A Minibinder for a DUF4019 Domain-Containing Protein from Parasphingorhabdus

The target is a DUF4019 domain-containing protein from Parasphingorhabdus.

Target sequence: MTEGAEMAETAVERLHMDYNAERFDKIYDAATKEYKAATTREMNNRLFKTIRKRLGKVVDAKRTGWNVNATTNGTFVSLVYETEFEKGKGQESYQMKVYDGSAKMNGFNVNSPELMVELEE

Starting binder, a 90-residue minibinder: EERFRFTSAVILASFADAIYKFLEENGQEKISPEELVRFARSQIGKLSSPEQQRRGANKARKVILLFLRAKKKGKKITEEFLYLIFINAN

Co-folded model of the target and the binder:
């Protein structure tokens, strides 16, 4: 795994710590300028708060994949995790932008049965 | 180059917020499925990339199906249920 991918993985570990502590402002502040331009602090915090309510804390996270994409707009690392939460399991994906000496979250997705909508009953 | 275009949950969550506000402002019981489709299409067009538009369209389809089910039961879609549709990557 490349140095950039290792820094990206470290940044996700930091994000999980902030998520567990419900420090959603720190997740927003640590993200790229592109992420901040694509959404607001309010939306970021609401999204993570909703996930946190439905899934609880991250208990364990296993990186199951990574990919590096060097572009004219920068170097990006995609990371995939199988993540155990207090209330269920999920798959996470992160797009991280690599800088000299650091990596910052540029976007994320999560998939879990605990996030599914049930209207039938 | 642009091998990977990433559509983040936060972008889709903003789309979900727009749909919920549309439903709230007009009254969910008064909105037809066709009106919801038309509004969703207008919001998908605001997404900045073809990949985002494709993901938004897939999510809009799921919202429309749930909206139809809710109308048949005389129920309304909550903001949380809308968010959950867009938060979940699949």
């Amino acid at each position: 795994m490349t140095e950039g991918a290792e820094m990206a993985e470290t940044a996700v570990e930091r994000l999980h710590m902030d998520y567990n502590a419900e420090r959603f402002d720190k997740i927003y502040d640590a993200a790229t300028k592109e992420y901040k331009a694509a959404t607001t602090r309010e939306m970021n915090n609401r999204l993570f708060k909703t996930i946190r309510k439905r899934l609880g804390k991250v208990v364990d996270a296993k990186r199951t994949g990574w990919n590096v994409n060097a572009t004219t707009n920068g170097t990006f690392v995609s990371l995939v995790y199988e993540t155990e939460f207090e209330k269920g399991k999920g798959q996470e994906s992160y797009q991280m932008k690599v800088y000299d000496g650091s990596a910052k979250m540029n976007g994320f997705n999560v998939n879990s049965p605990e996030l599914m909508v049930e209207l039938e009953e | 180059e642009e091998r990977f275009r990433f559509t983040s949950a936060v972008i889709l969550a903003s789309f979900a917020d727009a749909i919920y506000k549309f439903l709230e402002e007009n009254g969910q019981e008064k909105i037809s499925p066709e009106e919801l489709v038309r509004f969703a299409r207008s919001q998908i067009g605001k997404l900045s990339s073809p990949e985002q538009q494709r993901r938004g369209a897939n999510k809009a389809r799921k919202v429309i199906l749930l909206f139809l089910r809710a109308k048949k039961k005389g129920k309304k879609i909550t903001e949380e249920f809308l968010y959950l549709i867009f938060i979940n990557a699949n």

Every structure and every binding outcome below is computed from modelled interfaces, not measured.

1. The first variant puts glutamate in place of Arg69, on the binder's third helix. Carrying this mutation, the binder is predicted to attach to the target much less firmly. Arg69 makes no steady contact in the template, and the variant settles into no reliable arrangement, so its contacts cannot be read. The likely reason is charge: the target's Glu120 lies nearby, and a negative side chain would be expected to repel it. The template stays as it was.

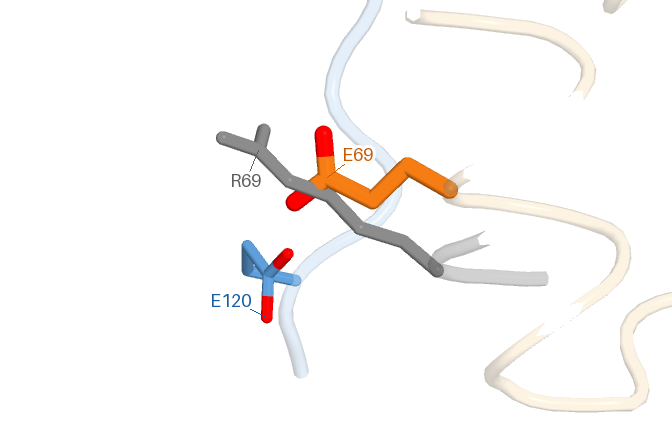
Glutamate (orange) in place of the binder's Arg69 (gray), laid onto the earlier modelled complex, with the target's Glu120 in blue. In every panel, a dashed line is a polar contact in that particular model; a bond that most other predictions lack is treated as absent in the text.

2. The second variant combines proline in place of Glu1, in the leading loop, with aspartate in place of Glu80, on the fourth helix. The predicted outcome of the pair is a complex strongly destabilized. In the template, Glu1 scarcely meets the target's Thr71, while Glu80 forms salt bridges with the target's Lys53 and Arg54. The variant's placement is too uncertain to show what becomes of them, and the two mutations cannot be separated. Neither is kept.

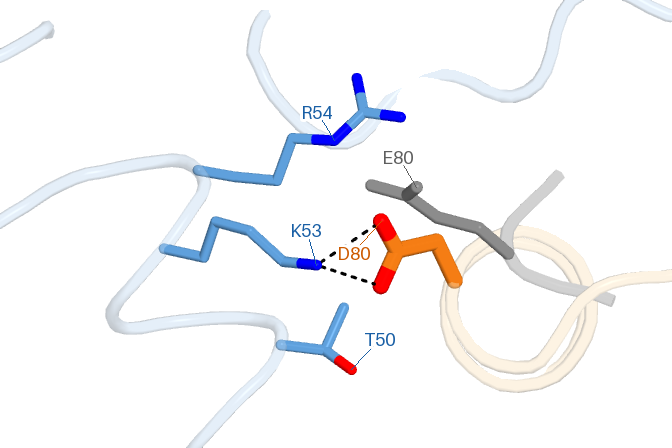
Aspartate in place of the binder's Glu80, near the target's Thr50, Lys53 and Arg54.

3. Here tryptophan stands in place of Phe4, in the leading loop, and glutamine in place of Asn88, in the closing loop. Honestly, the double mutant looks like a large step backward in the predictions. Phe4 has only glancing contact with the target, but the Asn88 side chain hydrogen-bonds to the target's Asn111 and to the backbone of Ser112, and also rests against Leu115. Glutamine has the same amide on a longer chain, which may fit this spot poorly, though the tryptophan could equally be responsible. No dependable interface is modelled, and the template is unchanged.

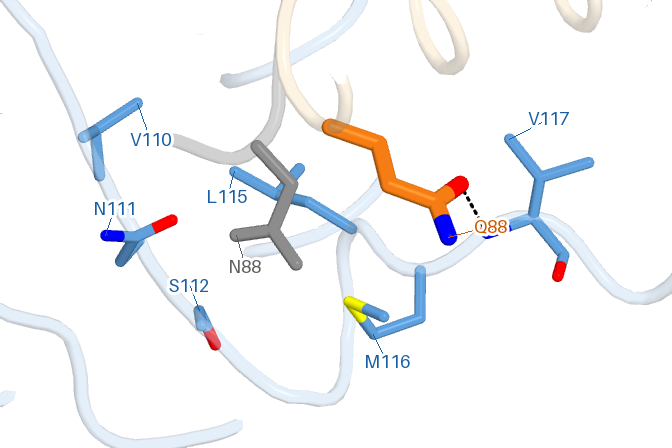
Glutamine in place of the binder's Asn88, near the target's Val110, Asn111, Ser112, Leu115, Met116 and Val117.

4. This variant has phenylalanine in place of Ala13, on the first helix. Compared with the template, it produces looser predicted binding. Both side chains touch the target's Met43, but the binder shifts. Tyr83 gains contact with the target's Thr50 and Phe86 with its Leu47, while Thr7 loses its backbone hydrogen bond to Asn109 and Ser8 its contacts with Gly107 and Phe108. The larger ring probably needs more room than alanine leaves. Ala13 is retained.

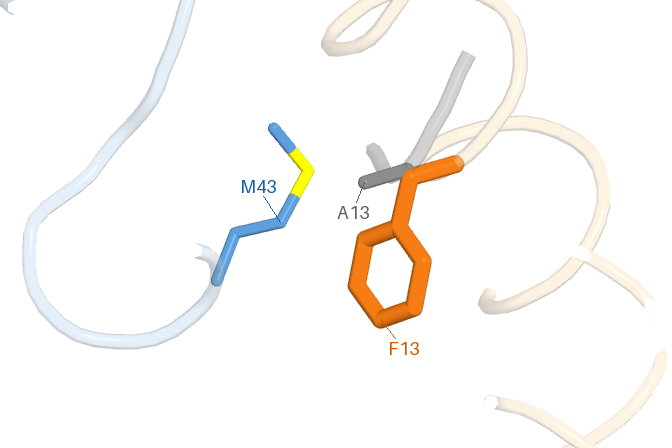
Phenylalanine in place of the binder's Ala13, beside the target's Met43, with the old binder laid onto the new modelled position.

5. Arginine now takes the place of Lys73, on the third helix. Taken on its own, this mutation appears to favor binding, as predicted. Lys73 had a salt bridge with the target's Glu120; Arg73 instead lies against Glu121. Elsewhere, Ser14 gains a hydrogen bond to the target's Thr39, while Phe6 loses contact with Tyr94 and Leu66 with Val117. The positive charge is kept beside an acidic stretch, but the contacts do not explain why arginine should be better. Arg73 enters the template.

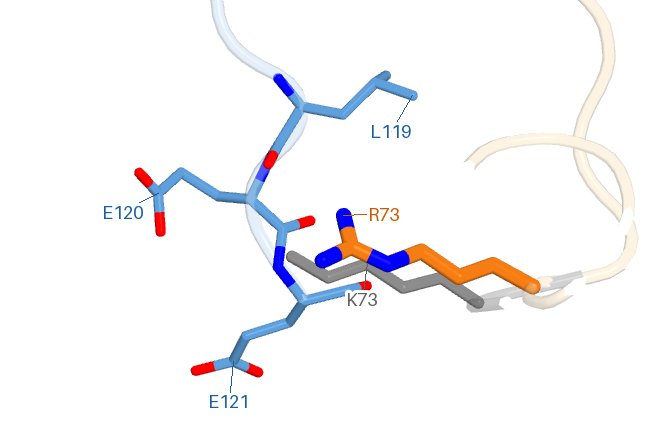
Arginine in place of the binder's Lys73, near the target's Leu119, Glu120 and Glu121.

6. Three mutations come together: aspartate in place of Glu80 and leucine in place of Tyr83, both on the fourth helix, and asparagine in place of Ala89, in the closing loop. Carrying them, the binder is predicted to attach to the target more firmly. Asp80 pairs with the target's Arg46 rather than Lys53 and Arg54. Leu83 gives up tyrosine's hydrogen bond to Arg46 but now reaches Leu47 and Thr50, a setting where a greasy side chain is plausibly at home. At position 89, a backbone hydrogen bond to Asn111 replaces one with the backbone of Val110. The gain belongs to the trio, and all three are carried forward.

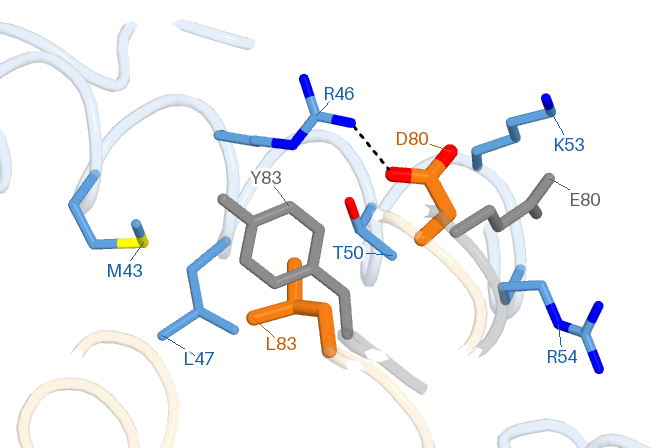
Leucine in place of the binder's Tyr83 and aspartate in place of Glu80, near the target's Met43, Arg46, Leu47, Thr50, Lys53 and Arg54.

7. The next variant has arginine in place of Ser14, on the first helix, and aspartate in place of Phe81, on the fourth. The predicted outcome of the pair is a more stable complex with the target. This is not obvious from the direct contacts: Arg14 only brushes the target's Ala38, and Asp81 keeps Val117 but loses Phe81's contacts with Glu118 and Leu119. Small gains appear elsewhere, with Leu66 meeting Val117, Ile87 meeting Thr50 and Asn89 meeting Asn109. They may help, but the cause remains open. Both mutations join the template.

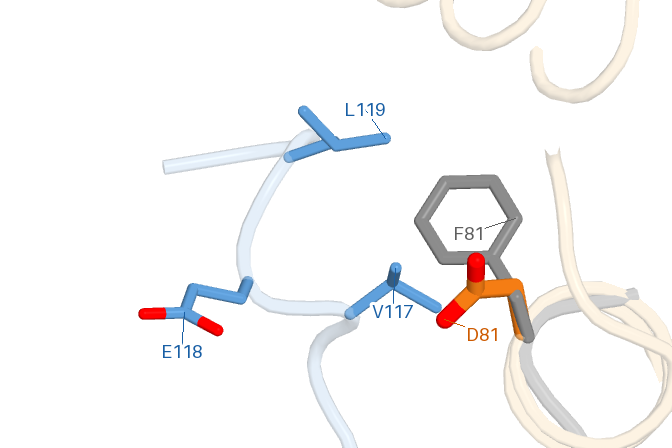
Aspartate in place of the binder's Phe81, near the target's Val117, Glu118 and Leu119.

8. Tyrosine in place of Phe6, in the leading loop, is paired with leucine in place of Glu79, on the fourth helix. Honestly, the double mutant looks like an improvement in the predictions. Tyr6 still lies against the target's Gln95, Gly107 and Phe108, and its side chain adds hydrogen bonds to the backbone of Gly107 and Phe108. Leu79 loses glutamate's salt bridge with Arg46 but still touches it. The binder shifts, bringing Phe4 against Val80 and the Arg14 side chain within hydrogen-bonding reach of Ala38's backbone, while Ser8 loses its contacts. Tyrosine's added hydroxyl is a plausible contributor, though the pair was not split. Both are carried forward.

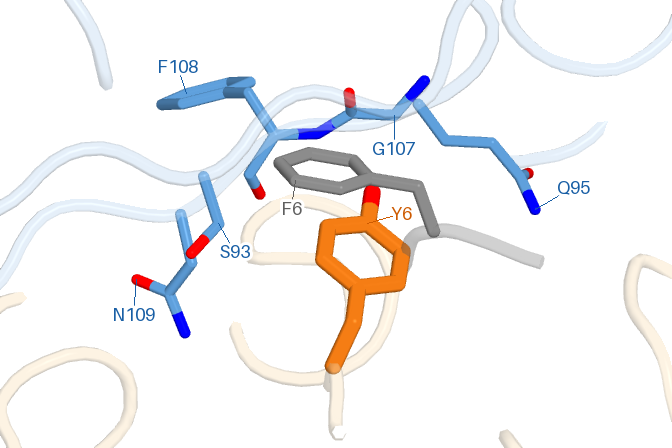
Tyrosine in place of the binder's Phe6, near the target's Ser93, Gln95, Gly107, Phe108 and Asn109, with the old binder laid onto the new modelled position.

9. Tyrosine in place of Phe4, in the leading loop, comes with isoleucine in place of Val10, on the first helix. Compared with the template, the pair produces looser predicted binding. Phe4 had lain against the target's Gly65, Trp66, Asn67 and Val80; Tyr4 holds no steady contact. Ile10 keeps Tyr35 and Thr39 and adds Met43, Asn44 and Leu47, yet the binder shifts, and Ile77 loses Leu119. More contact around position 10 evidently does not ensure a better prediction. The template is unchanged.

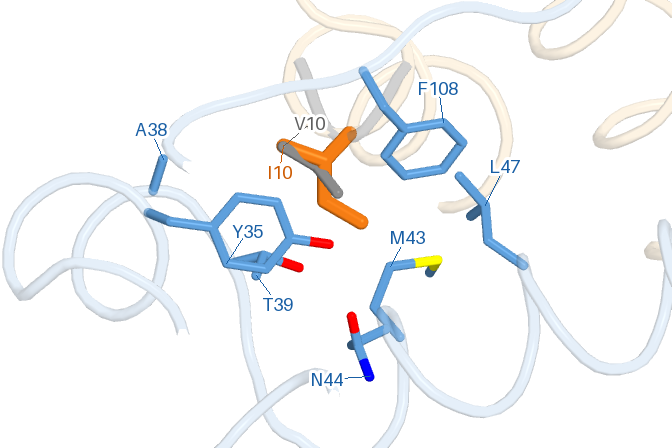
Isoleucine in place of the binder's Val10, near the target's Tyr35, Ala38, Thr39, Met43, Asn44, Leu47 and Phe108.

10. Tyrosine again replaces Phe4, this time with glutamate in place of Asp17, on the first helix. Taken on their own, these two mutations appear binding-neutral in the predictions. Tyr4 again loses its steady contacts, while Glu17 touches the target's Met43 just as Asp17 did. Tyr6 gains a hydrogen bond to Asn109 and Ser8 recovers Gly107 and Phe108, but Arg73 loses its hydrogen bond to Leu119's backbone. Gains and losses may roughly cancel. Neither mutation is adopted.

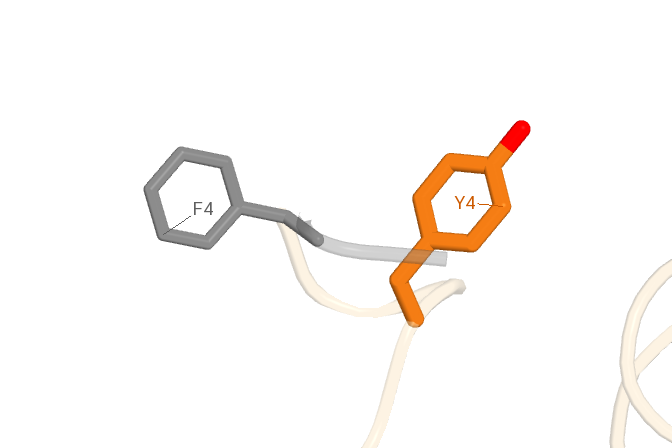
Tyrosine in place of the binder's Phe4, with the old binder laid onto the new modelled position and no target residue close enough to be drawn.

11. Tyrosine in place of Phe4 is now joined by lysine in place of Arg73, on the third helix. With both, the binder is predicted to attach to the target with equal firmness. Tyr4 is again without steady contact, and Lys73 lacks arginine's hydrogen bond to the backbone of the target's Leu119. Ser8 regains Gly107, and Leu83 exchanges Met43 for Leu47. The contacts alone do not show why these losses cost so little. The template keeps Phe4 and Arg73.

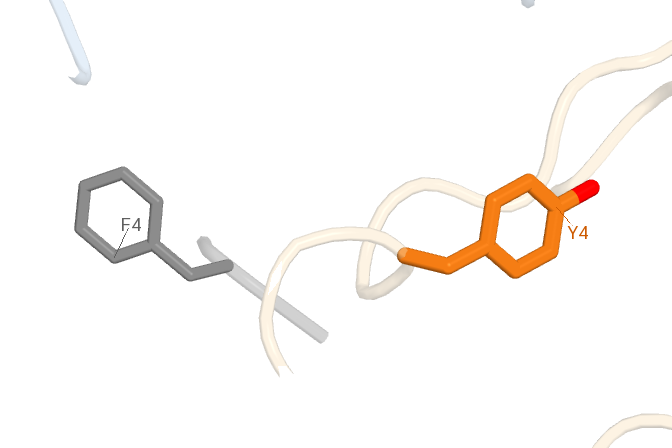
Tyrosine in place of the binder's Phe4, in the variant that also changes Arg73, with no target residue close enough to be drawn.

12. Three binder mutations are combined: leucine in place of Thr7, in the leading loop; isoleucine in place of Val10, on the first helix; and lysine in place of Arg54, on the third. The predicted outcome is a destabilized complex with the target. Leu7 keeps the backbone hydrogen bond to the target's Asn109, and position 54 has no steady contact either way. Ile10 again spreads onto Met43, Asn44 and Leu47, while Phe4 loses Val80 and Ile77 loses Leu119. Isoleucine's extra bulk may disturb the fit, but the trio does not prove it. None is kept.

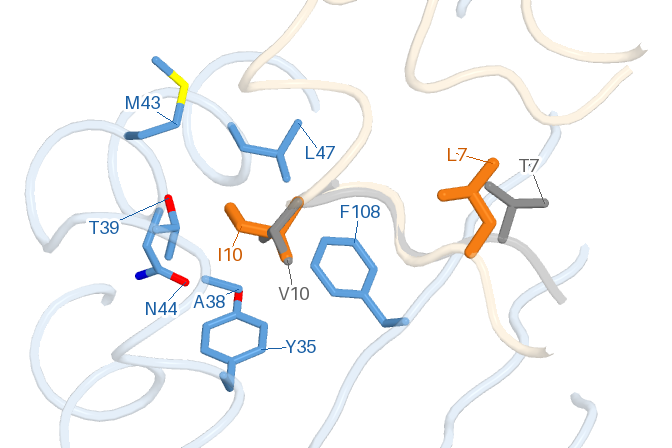
Isoleucine in place of the binder's Val10 and leucine in place of Thr7, from the triple mutant, near the target's Tyr35, Ala38, Thr39, Met43, Asn44, Leu47 and Phe108.

13. This variant retains leucine in place of Thr7 and isoleucine in place of Val10, but leaves the binder's Arg54 alone. Honestly, it too looks like a step backward in the predictions. The local contacts match those of the triple mutant, and Tyr6 gains hydrogen bonds around the target's Ser93 and Asn109 without rescuing the result. The lysine at position 54 is therefore not needed for the predicted loss, although Leu7 and Ile10 remain unseparated. The template stands.

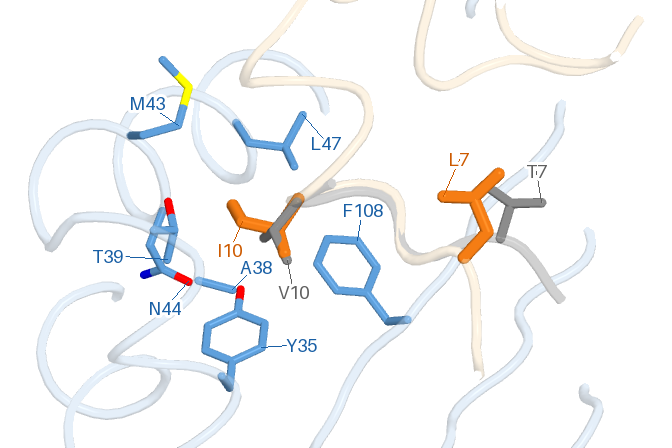
Isoleucine in place of the binder's Val10 and leucine in place of Thr7, without the change at Arg54, near the target's Tyr35, Ala38, Thr39, Met43, Asn44, Leu47 and Phe108.

14. Glutamate in place of Asp17, on the first helix, is combined with serine in place of Thr78, in the loop before the fourth. Compared with the template, the pair produces looser predicted binding. Glu17 still touches the target's Met43, and position 78 has no steady contact before or after. The changes lie elsewhere: Phe4 loses Val80 and Arg14 its hydrogen bond to Ala38's backbone, while Ser8 regains one to Phe108's backbone. The direct contacts leave the cause unresolved. Asp17 and Thr78 stay.

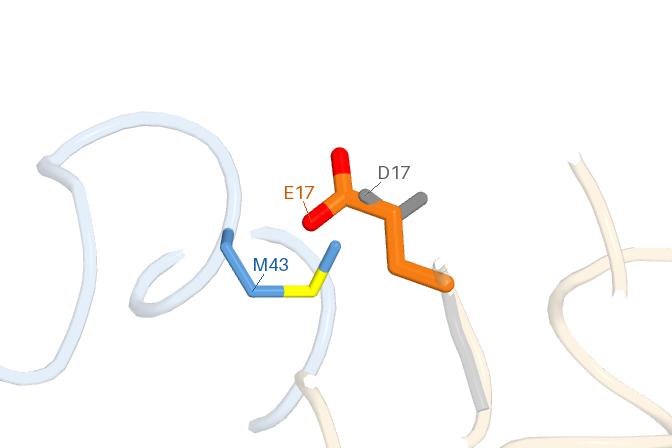
Glutamate in place of the binder's Asp17, beside the target's Met43.

15. Two fourth-helix positions change: glutamate in place of Asp80 and threonine in place of Ile85. Taken on their own, these mutations appear to disfavor binding strongly in the predictions. Asp80 forms a salt bridge with the target's Arg46 and a hydrogen bond to Thr50; Glu80 turns back to Lys53 and Arg54. Ile85 lies against Val117 and Leu119, whereas Thr85 barely meets Val117. A smaller, more polar side chain probably suits that greasy patch less well, but the two effects are not separated. Neither is accepted.

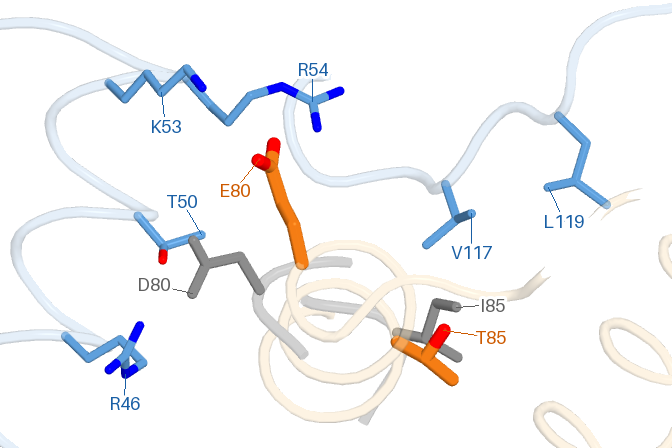
Glutamate in place of the binder's Asp80 and threonine in place of Ile85, near the target's Arg46, Thr50, Lys53, Arg54, Val117 and Leu119.

16. The last variant has proline in place of Ser8, in the leading loop, and alanine in place of Leu84, on the fourth helix. Carrying both, the binder is predicted to attach to the target much less firmly. Pro8, like Ser8, makes only slight contact. Leu84 touches the target's Thr50, Arg54, Leu115 and Val117; Ala84 keeps only Arg54 and Leu115. A new salt bridge between Asp81 and Arg54 does not make up the difference. Lost greasy surface at position 84 is a likely factor, though proline may contribute. Neither mutation is kept.

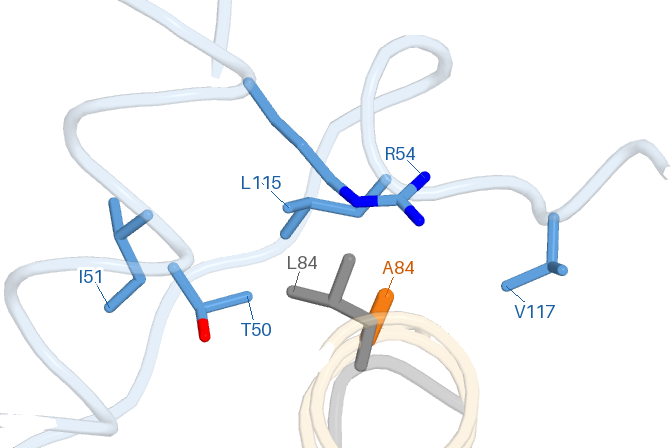
Alanine in place of the binder's Leu84, near the target's Thr50, Ile51, Arg54, Leu115 and Val117.

The best design overall is therefore the template formed at the eighth variant, predicted to bind far better than the starting binder. It carries Tyr6, Arg14, Arg73, Leu79, Asp80, Asp81, Leu83 and Asn89.

Final binder sequence: EERFRYTSAVILARFADAIYKFLEENGQEKISPEELVRFARSQIGKLSSPEQQRRGANKARKVILLFLRAKKRGKKITLDDLLLIFINNN

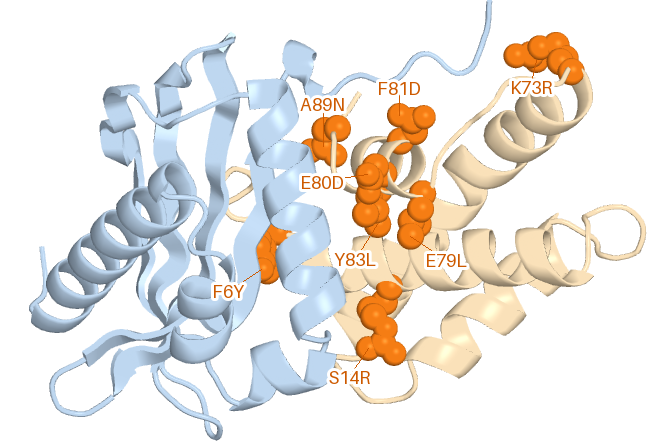
The whole final complex, with the target in pale blue, the binder in pale orange and the side chains that differ from the start as orange spheres.

What this target wants from a binder, as far as the predictions show, is a greasy fourth helix flanked by well-placed polar groups. They favor leucine at 84 and isoleucine at 85, facing the target's Leu115, Val117 and Leu119, and leucine at 83 beside Arg46; trimming 84 or making 85 more polar coincides with large predicted losses, each in a paired change. Aspartate at 80 suits Arg46 and Thr50 in the final setting, though the same residue also appeared in an early failing pair.

In the leading loop, tyrosine at 6 can combine ring contact with hydrogen bonds to the target's backbone. Phenylalanine at 4 touches the strands, but tyrosine there is neutral in two of its three pairings, so its contacts look less critical. On the first helix, small side chains are favored: alanine at 13 over phenylalanine, and probably valine at 10 over isoleucine, which appears only in losing combinations. In the closing loop, Asn88 is best left alone, since its only replacement came with a large predicted loss, shared with a second change.

Near the target's acidic tail, the predictions favor positive charge: avoid glutamate at 69, and prefer arginine at 73, although lysine there, paired with Tyr4, later proves neutral. Above all, a longer list of contacts is no guarantee of a better predicted binder.